The starting design was a 121-residue nanobody that had no well-defined position on its target, base plate wedge protein 53 from Microbulbifer. Every structure and every effect on binding described here was predicted by computation, not measured.

Target sequence: MDEDFAPRESDLSQTYREGDVTVQIDIYEDGEGGWLLEIVDENNNSTVWEDSFDTEQEALDEALDALREEGIAAFVGPVQEADEHW

Starting design: ELQLVESGGGLVQAGGSLTVSCAASGSGFALYTMGWSRQAPGKERELVAEITPRGTYNYADTVKGRFTISRDNAKNTLYLQMNSLKPEDTAMYYCAAYKRKYRYSEDTAYWGQGTQVTVSG

Predicted starting complex, target first:
Amino acid sequence: MDEDFAPRESDLSQTYREGDVTVQIDIYEDGEGGWLLEIVDENNNSTVWEDSFDTEQEALDEALDALREEGIAAFVGPVQEADEHW
Amino acid sequence: ELQLVESGGGLVQAGGSLTVSCAASGSGFALYTMGWSRQAPGKERELVAEITPRGTYNYADTVKGRFTISRDNAKNTLYLQMNSLKPEDTAMYYCAAYKRKYRYSEDTAYWGQGTQVTVSG
């Protein structure tokens, strides 16, 4: 089942590092000719963009702009407090 | 909004296998991080496994190598394959979903009602 859910990942997907902190920029096909974007921290906490991008480069440009504008810390750590232990 | 319904729980002998499923209804399943948690009587709920929209996953140490989480976004379904089951795996298993959206405009968690897994022997 894991192999059947393996959307095609863009070659532009990459690790982004700032100081001692790293996140993964994941760009992958939406199945309809567009591209989805996620930023995932070292503990599997994911931040998503809800809208697809027309091209891989647009997704990467947006990820880099967001990281530069917000700082890497905005994409790290738990995202909610419901139950504290998800 | 998502509504989550677990199924597939039951009684199984130690060493056996079982798959539990979580059917989601609503919109946006593909953008949620999905997970399984469990709670045994008298114990706190614990994370068992989680899987991101892209398909990266994480497991609790107590189930690594025995349990496999997976998702089928076309069917809006989350799965947990449980192999080599032990009596200590006996618990109510809960499906959960959450989404962290860029700009933090919404962080919402949804939970199912649970499905009971009982391992005898």

Residues are numbered sequentially along each chain, not by an antibody scheme, and belong to the nanobody unless identified as the target's.

## Mutant 1: positions 31, 53 and 58

One would expect Leu31→Ile/Pro53→Leu/Asn58→Pro to bind the target more weakly than the starting design. The substitutions reshaped a hydrophobic side chain in CDR1 and relocated a proline within CDR2. Neither design could be placed reliably on the target, so contacts offered no explanation.

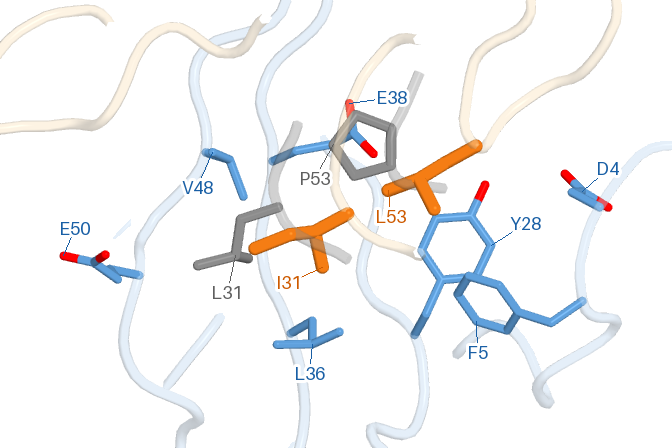
Pro53→Leu and Leu31→Ile, with old side chains in gray, new ones in orange and target residues, including Tyr28, Glu38, Val48 and Glu50, in blue. Throughout, dashed lines are the polar contacts of just the one model drawn; the description keeps to bonds found in a majority of the models.

## Mutant 2: positions 34 and 97

The prediction for Met34→Glu/Ala97→Arg was that it might well bind less tightly than the starting design. Charges replaced nonpolar side chains in CDR1 and CDR3, possibly disturbing the nanobody's own packing, but again there was no dependable complex to inspect.

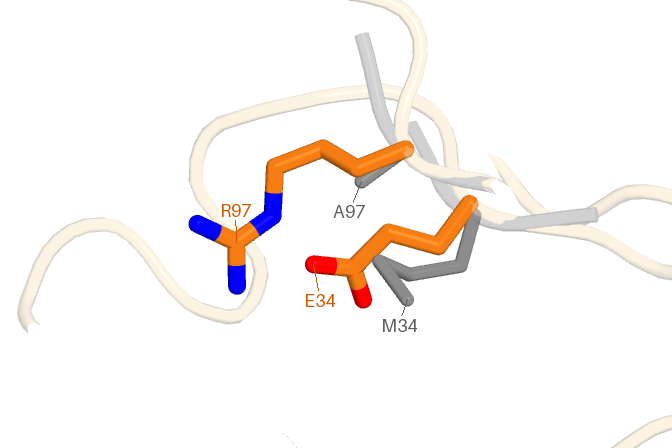
Met34→Glu/Ala97→Arg, with the old binder laid onto the new pose and no target residue near enough to draw.

## Mutant 3: position 101

The binder with Lys101→Ser was predicted to bind far more avidly than the starting design. A well-defined complex emerged, in which Ser101 of CDR3 lay against target Glu50 and hydrogen-bonded to it. Lysine might seem the natural partner for glutamate, but a small side chain probably mattered more here than opposite charge. This mutant became the working design.

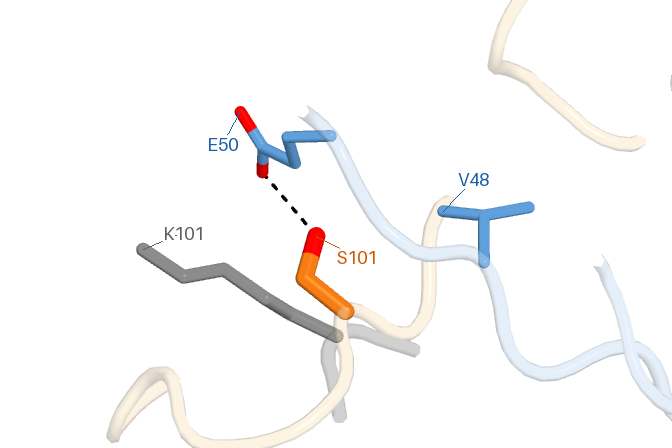
Lys101→Ser beside target Val48 and Glu50.

## Mutant 4: positions 50, 54 and 98

One would expect Glu50→Lys/Arg54→Lys/Tyr98→Arg to bind more tightly than the working design. In CDR2, the nanobody's Glu50 had contacted target Gln80 and Trp86; Lys50 instead hydrogen-bonded to target Asn45 and the backbone of target Asn43 and Asn44. Lys54 preserved arginine's contacts, including a salt bridge to target Glu9. In CDR3, Arg98 traded tyrosine's packing against target His85 for a salt bridge to target Asp83, while staying against target Trp86.

Thr52 and Asn58 also engaged target Asn44, as Thr56 released it. Added positive charge plausibly suited this acidic target, though no substitution was tested alone. All three were carried forward.

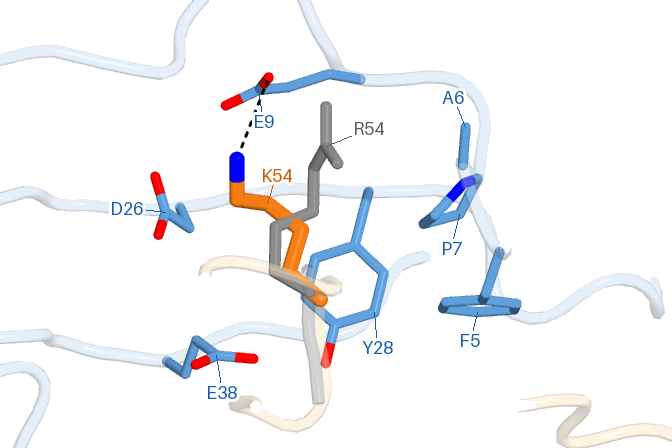
Arg54→Lys among target Glu9, Asp26, Tyr28 and Glu38.

## Mutant 5: positions 52, 99 and 102

As modelled, Thr52→Ser/Lys99→Ser/Tyr102→Ala might well bind far less tightly than the working design. Thr52 had rested against target Asn44, Lys99 had formed a salt bridge with target Glu50, and Tyr102 in CDR3 had covered target Trp49, Ala66, Glu70 and Phe75. With all three shortened, the nanobody no longer had a clear placement, and the loss could not be assigned to any one change.

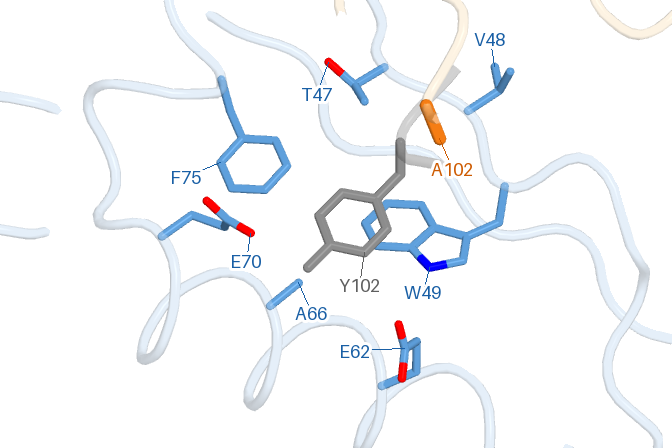
Tyr102→Ala, with the mutant laid onto the earlier design's pose near target Trp49, Ala66, Glu70 and Phe75.

## Mutant 6: positions 33 and 54

The binder with Thr33→Trp/Lys54→His was expected to bind much less avidly than the working design. In CDR1, Trp33 pressed against target Asn44, Asn45 and Trp86, whereas threonine had hardly reached the target. His54 gained contact with target Pro7 but lost lysine's salt bridge to target Glu9 and its packing against target Asp26. Lost charge, added bulk or both may have been responsible.

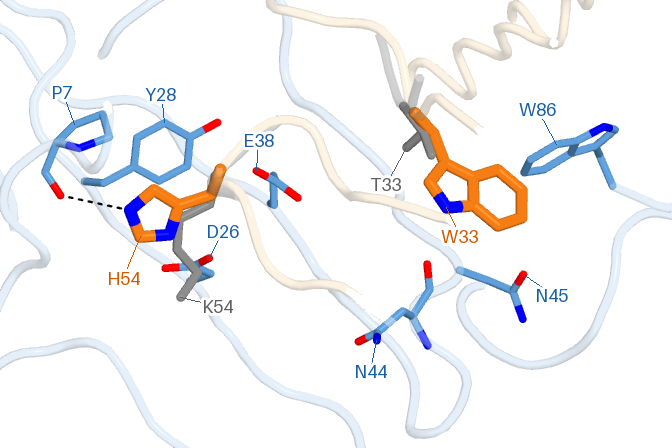
Lys54→His and Thr33→Trp with target Pro7, Asp26, Tyr28, Asn44 and Trp86.

## Mutant 7: isoleucine at 102

One would expect Tyr102→Ile to bind about as tightly as the working design. Isoleucine still packed against target Trp49, Glu70 and Phe75, but the hydrogen bonds to target Glu70 and the Val48 backbone disappeared. Gains elsewhere, including a salt bridge from Arg103 to target Glu62, may have compensated. Tyrosine was retained.

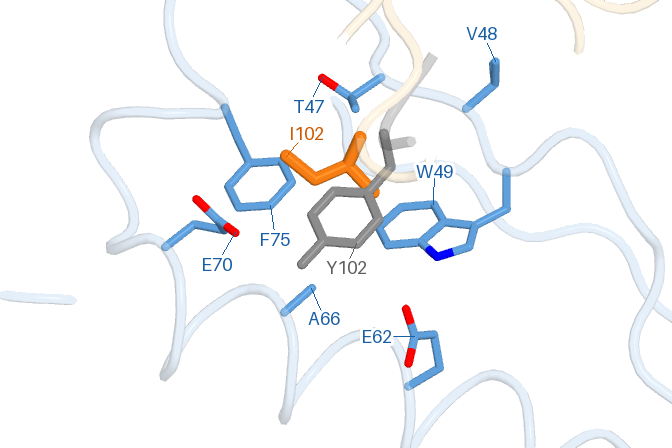
Tyr102→Ile with target Thr47, Trp49, Glu70 and Phe75.

## Mutant 8: arginine at 102

Taken alone, Tyr102→Arg was predicted to bind less tightly than the working design. Arginine kept the backbone hydrogen bond to target Val48 and replaced tyrosine's hydrogen bond to target Glu70 with a salt bridge. Perhaps placing a charge beside target Trp49 and Phe75 cost more in lost hydration than the bridge repaid.

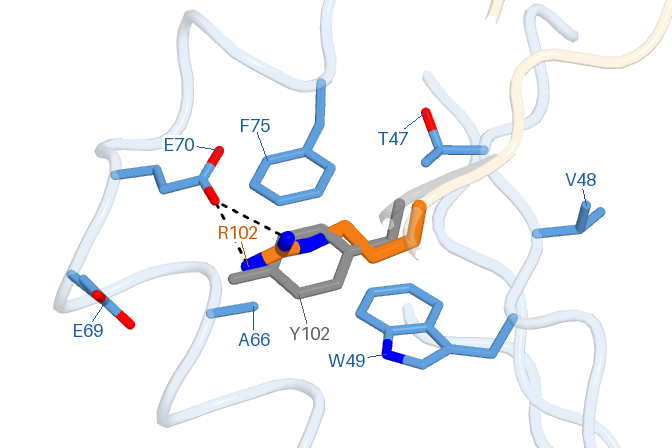
Tyr102→Arg near target Trp49, Glu69, Glu70 and Phe75.

## Mutant 9: alanine at 102

The binder with Tyr102→Ala was computed to bind about as avidly as the working design, which stayed unchanged. Alanine retained only the backbone hydrogen bond to target Val48 and packing against target Trp49. The ring therefore seemed dispensable, suggesting that mutant 5 had suffered from its changes at 52 or 99, or from the combination.

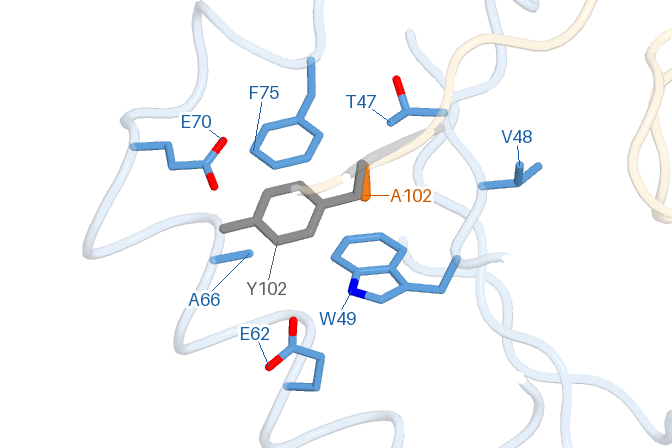
Tyr102→Ala with target Val48, Trp49, Glu70 and Phe75.

## Mutant 10: positions 52, 100 and 102

One would expect Thr52→Met/Arg100→Tyr/Tyr102→Trp to bind far more weakly than the working design. Met52 still touched target Asn44. In CDR3, Tyr100 kept its backbone pairing with target Val48 but lost arginine's contacts with target Thr47 and the Gly77 backbone. Trp102 spread onto target Thr47 and Ala74 while giving up the hydrogen bond to target Glu70. Together, these side chains may have fitted poorly despite tryptophan's broader coverage.

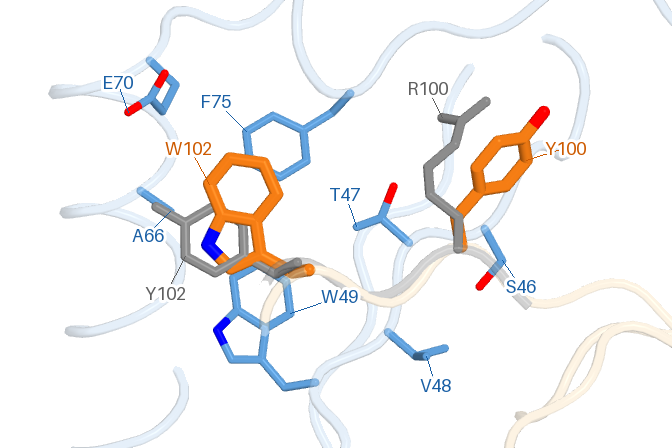
Tyr102→Trp and Arg100→Tyr along target Thr47, Val48, Trp49 and Phe75.

## Mutant 11: tyrosine at 101

Taken alone, Ser101→Tyr might well bind far less tightly than the working design, according to the prediction. Serine had fitted closely against target Glu50, whereas tyrosine left the complex without a reliable arrangement. Both carry a hydroxyl, so the ring's bulk was the likely problem.

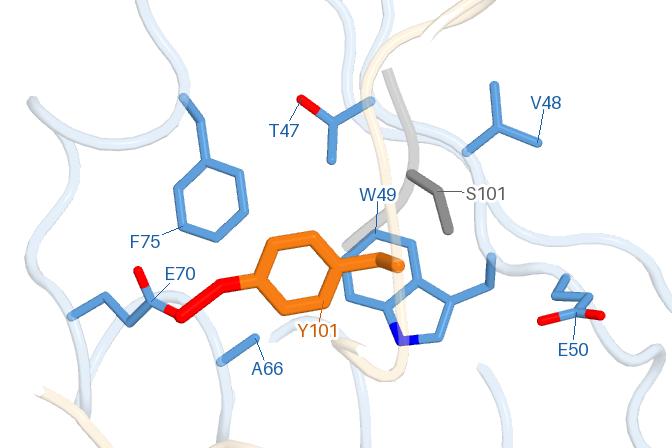
Ser101→Tyr near target Val48, Trp49 and Glu50.

## Mutant 12: position 53

The binder with Pro53→Ser was predicted to bind less avidly than the working design. This CDR2 proline had rested against target Glu38, which serine merely grazed, and Arg100 also lost its hydrogen bond to the target Gly77 backbone. Proline may have supplied both packing and a useful restraint on the loop.

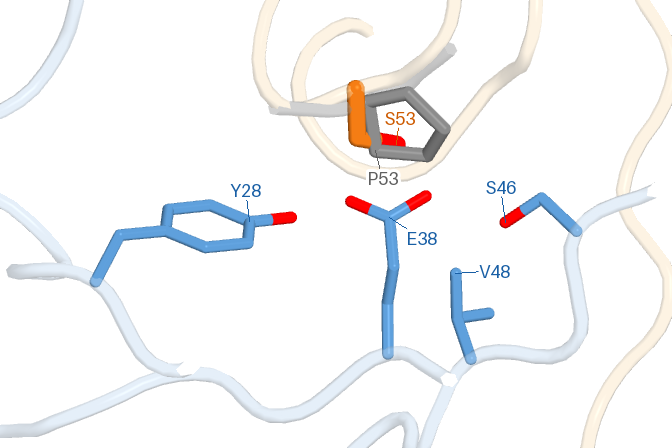
Pro53→Ser with target Tyr28, Glu38 and Val48.

## Mutant 13: phenylalanine at 101

One would expect Ser101→Phe to bind much more weakly than the working design. The ring lay against target Val48 and Glu50 but could not replace serine's hydrogen bond. Meanwhile, Lys99 lost its packing against target Val48 and its salt bridge to target Glu50, suggesting that bulk at 101 displaced a useful neighbour.

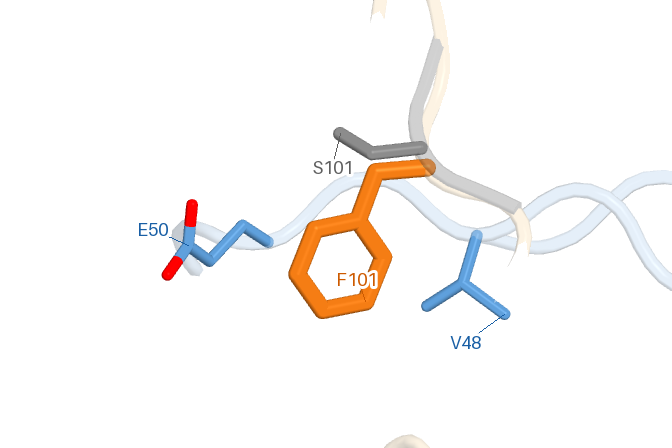
Ser101→Phe beside target Val48 and Glu50.

## Mutant 14: positions 34, 50 and 52

As modelled, Met34→Phe/Lys50→Asp/Thr52→Gln might well bind less tightly than the working design. Position 34 remained marginal to the interface, and Gln52 exchanged packing against target Asn44 for a hydrogen bond to its backbone. Asp50 lost lysine's hydrogen bonds to target Asn43, Asn44 and Asn45. That was a plausible, though unisolated, cause, since a carboxylate cannot donate hydrogen bonds to backbone carbonyls.

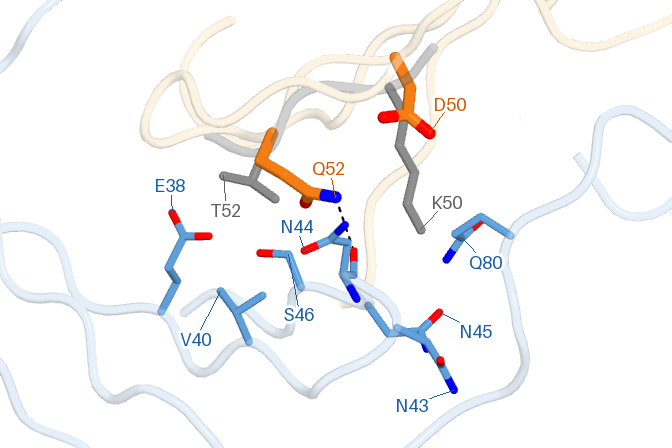
Lys50→Asp and Thr52→Gln near target Asn43, Asn44, Asn45 and Gln80.

## Mutant 15: positions 55 and 102

The binder with Gly55→His/Tyr102→Asn was expected to bind far less avidly than the working design. In CDR2, His55 engaged target Phe5 and Ala6 where glycine had made little contact, while framework residues Arg71 and Asn73 lost hold of target Phe5. Asn102 kept only the contacts that alanine had made. Losing glycine's backbone freedom or placing an amide beside target Trp49 could each have hurt.

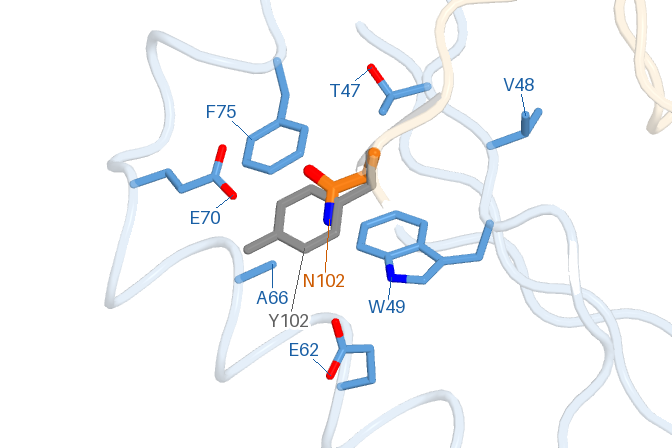
Tyr102→Asn with target Val48, Trp49, Glu70 and Phe75.

## Mutant 16: positions 35, 100 and 102

One would expect Gly35→Ile/Arg100→Lys/Tyr102→Leu to bind about as tightly as the working design. Ile35 in CDR1 met target Trp86, which glycine had only brushed. Lys100 hydrogen-bonded to the backbone of target Ala74 instead of Gly77, and Leu102 stayed against target Trp49 and Phe75 but left Ala66 and Glu70. Even with new salt bridges elsewhere, gains and losses apparently balanced, and the substitutions were not kept.

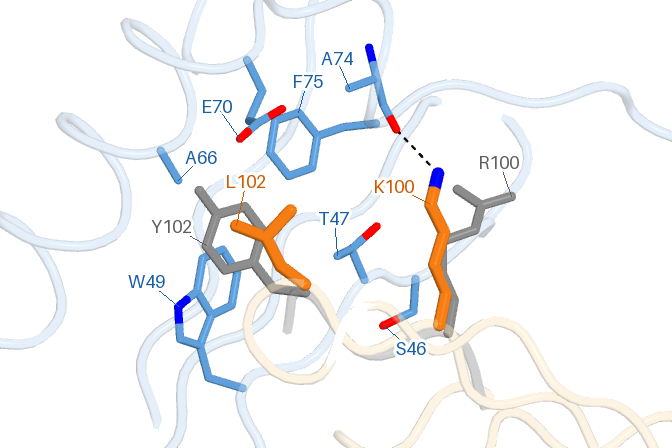
Tyr102→Leu and Arg100→Lys with target Thr47, Trp49, Ala74 and Phe75.

## Mutant 17: positions 103 and 109

The prediction for Arg103→Ser/Ala109→Met was that it might well bind more tightly than the working design. Neither of the old CDR3 residues had made a lasting target contact. Ser103 now nestled against target Glu50 and hydrogen-bonded to its backbone, while the longer, nonpolar Met109 reached target Trp86. Either could have contributed, and both entered the working design.

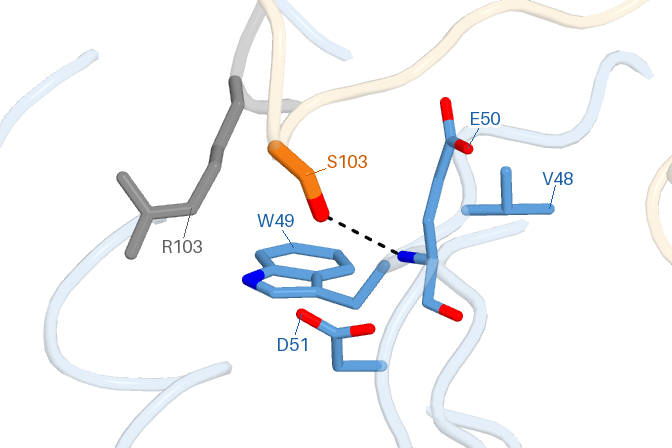
Arg103→Ser beside target Trp49, Glu50 and Asp51.

## Mutant 18: positions 53 and 103

The binder with Pro53→Ile/Ser103→Arg was predicted to bind less avidly than the new working design. Ile53 added packing against target Tyr28 and Val48, but neighbouring Lys54 lost its backbone hydrogen bond to target Glu38 and its packing against target Glu9. Arg103 exchanged serine's contacts with target Glu50 for a salt bridge to target Asp51. The new contacts apparently did not repay those lost.

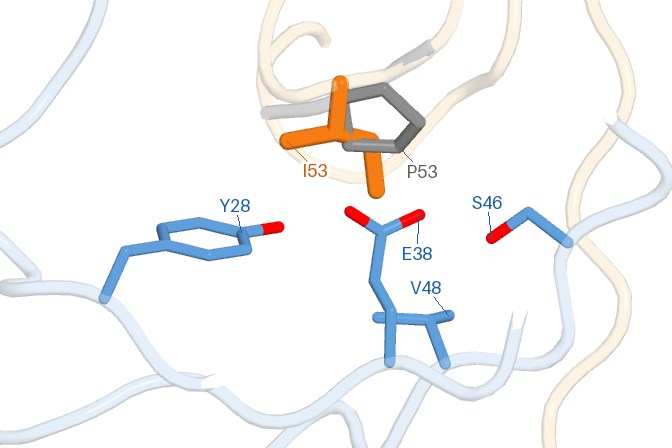
Pro53→Ile with target Tyr28, Glu38 and Val48.

## Mutant 19: position 109

One would expect Met109→Val to bind about as tightly as the working design. The shorter valine scarcely reached target Trp86, so methionine's packing seemed to matter little. This hinted that Ser103 had contributed more to mutant 17. Methionine was retained.

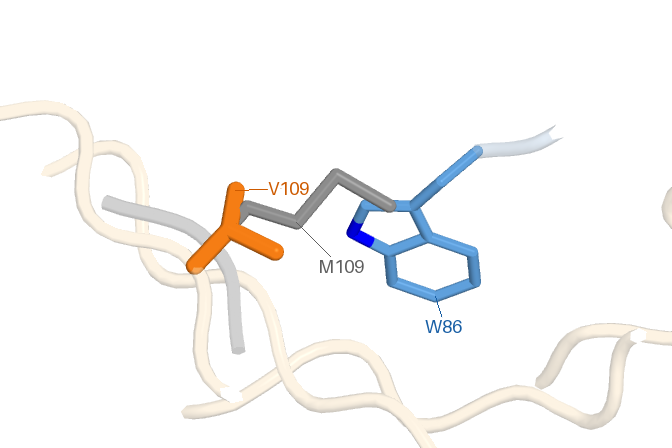
Met109→Val beside target Trp86.

## The resulting design

Mutant 17 was the best design overall and was predicted to bind far more tightly than the start, in a well-defined complex. It carried Glu50→Lys/Arg54→Lys/Tyr98→Arg/Lys101→Ser/Arg103→Ser/Ala109→Met.

Final design: ELQLVESGGGLVQAGGSLTVSCAASGSGFALYTMGWSRQAPGKERELVAKITPKGTYNYADTVKGRFTISRDNAKNTLYLQMNSLKPEDTAMYYCAARKRSYSYSEDTMYWGQGTQVTVSG

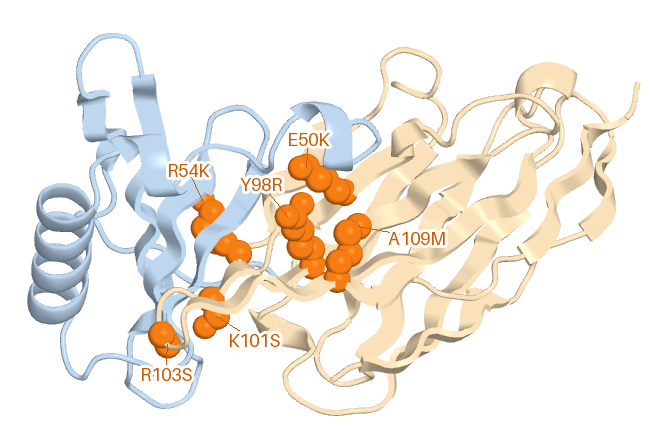
The whole final complex, with the target in pale blue, the binder in pale orange and side chains that differ from the start as orange spheres.

The predictions favored a CDR3 whose backbone paired with target Val48 through positions 100 and 102, with Lys99, Ser101 and Ser103 gathered around target Glu50. The clearest preference was for small, polar serine at 101, where lysine, tyrosine and phenylalanine all fared far worse. Position 102, against target Trp49, accepted tyrosine, isoleucine or alanine but disfavored arginine. In CDR2, proline was preferred at 53, against target Glu38.

Combined substitutions gave less certain support for positive side chains at 50, facing the target's Asn43 to Asn45 stretch; at 54, by target Glu9 and Asp26; at 98, by target Asp83 and Trp86; and at 100, along target Thr47. They also argued against extra bulk at 33, 52 and 55. Overall, the predictions favored preserving this close polar fit over adding large side chains or salt bridges at its expense.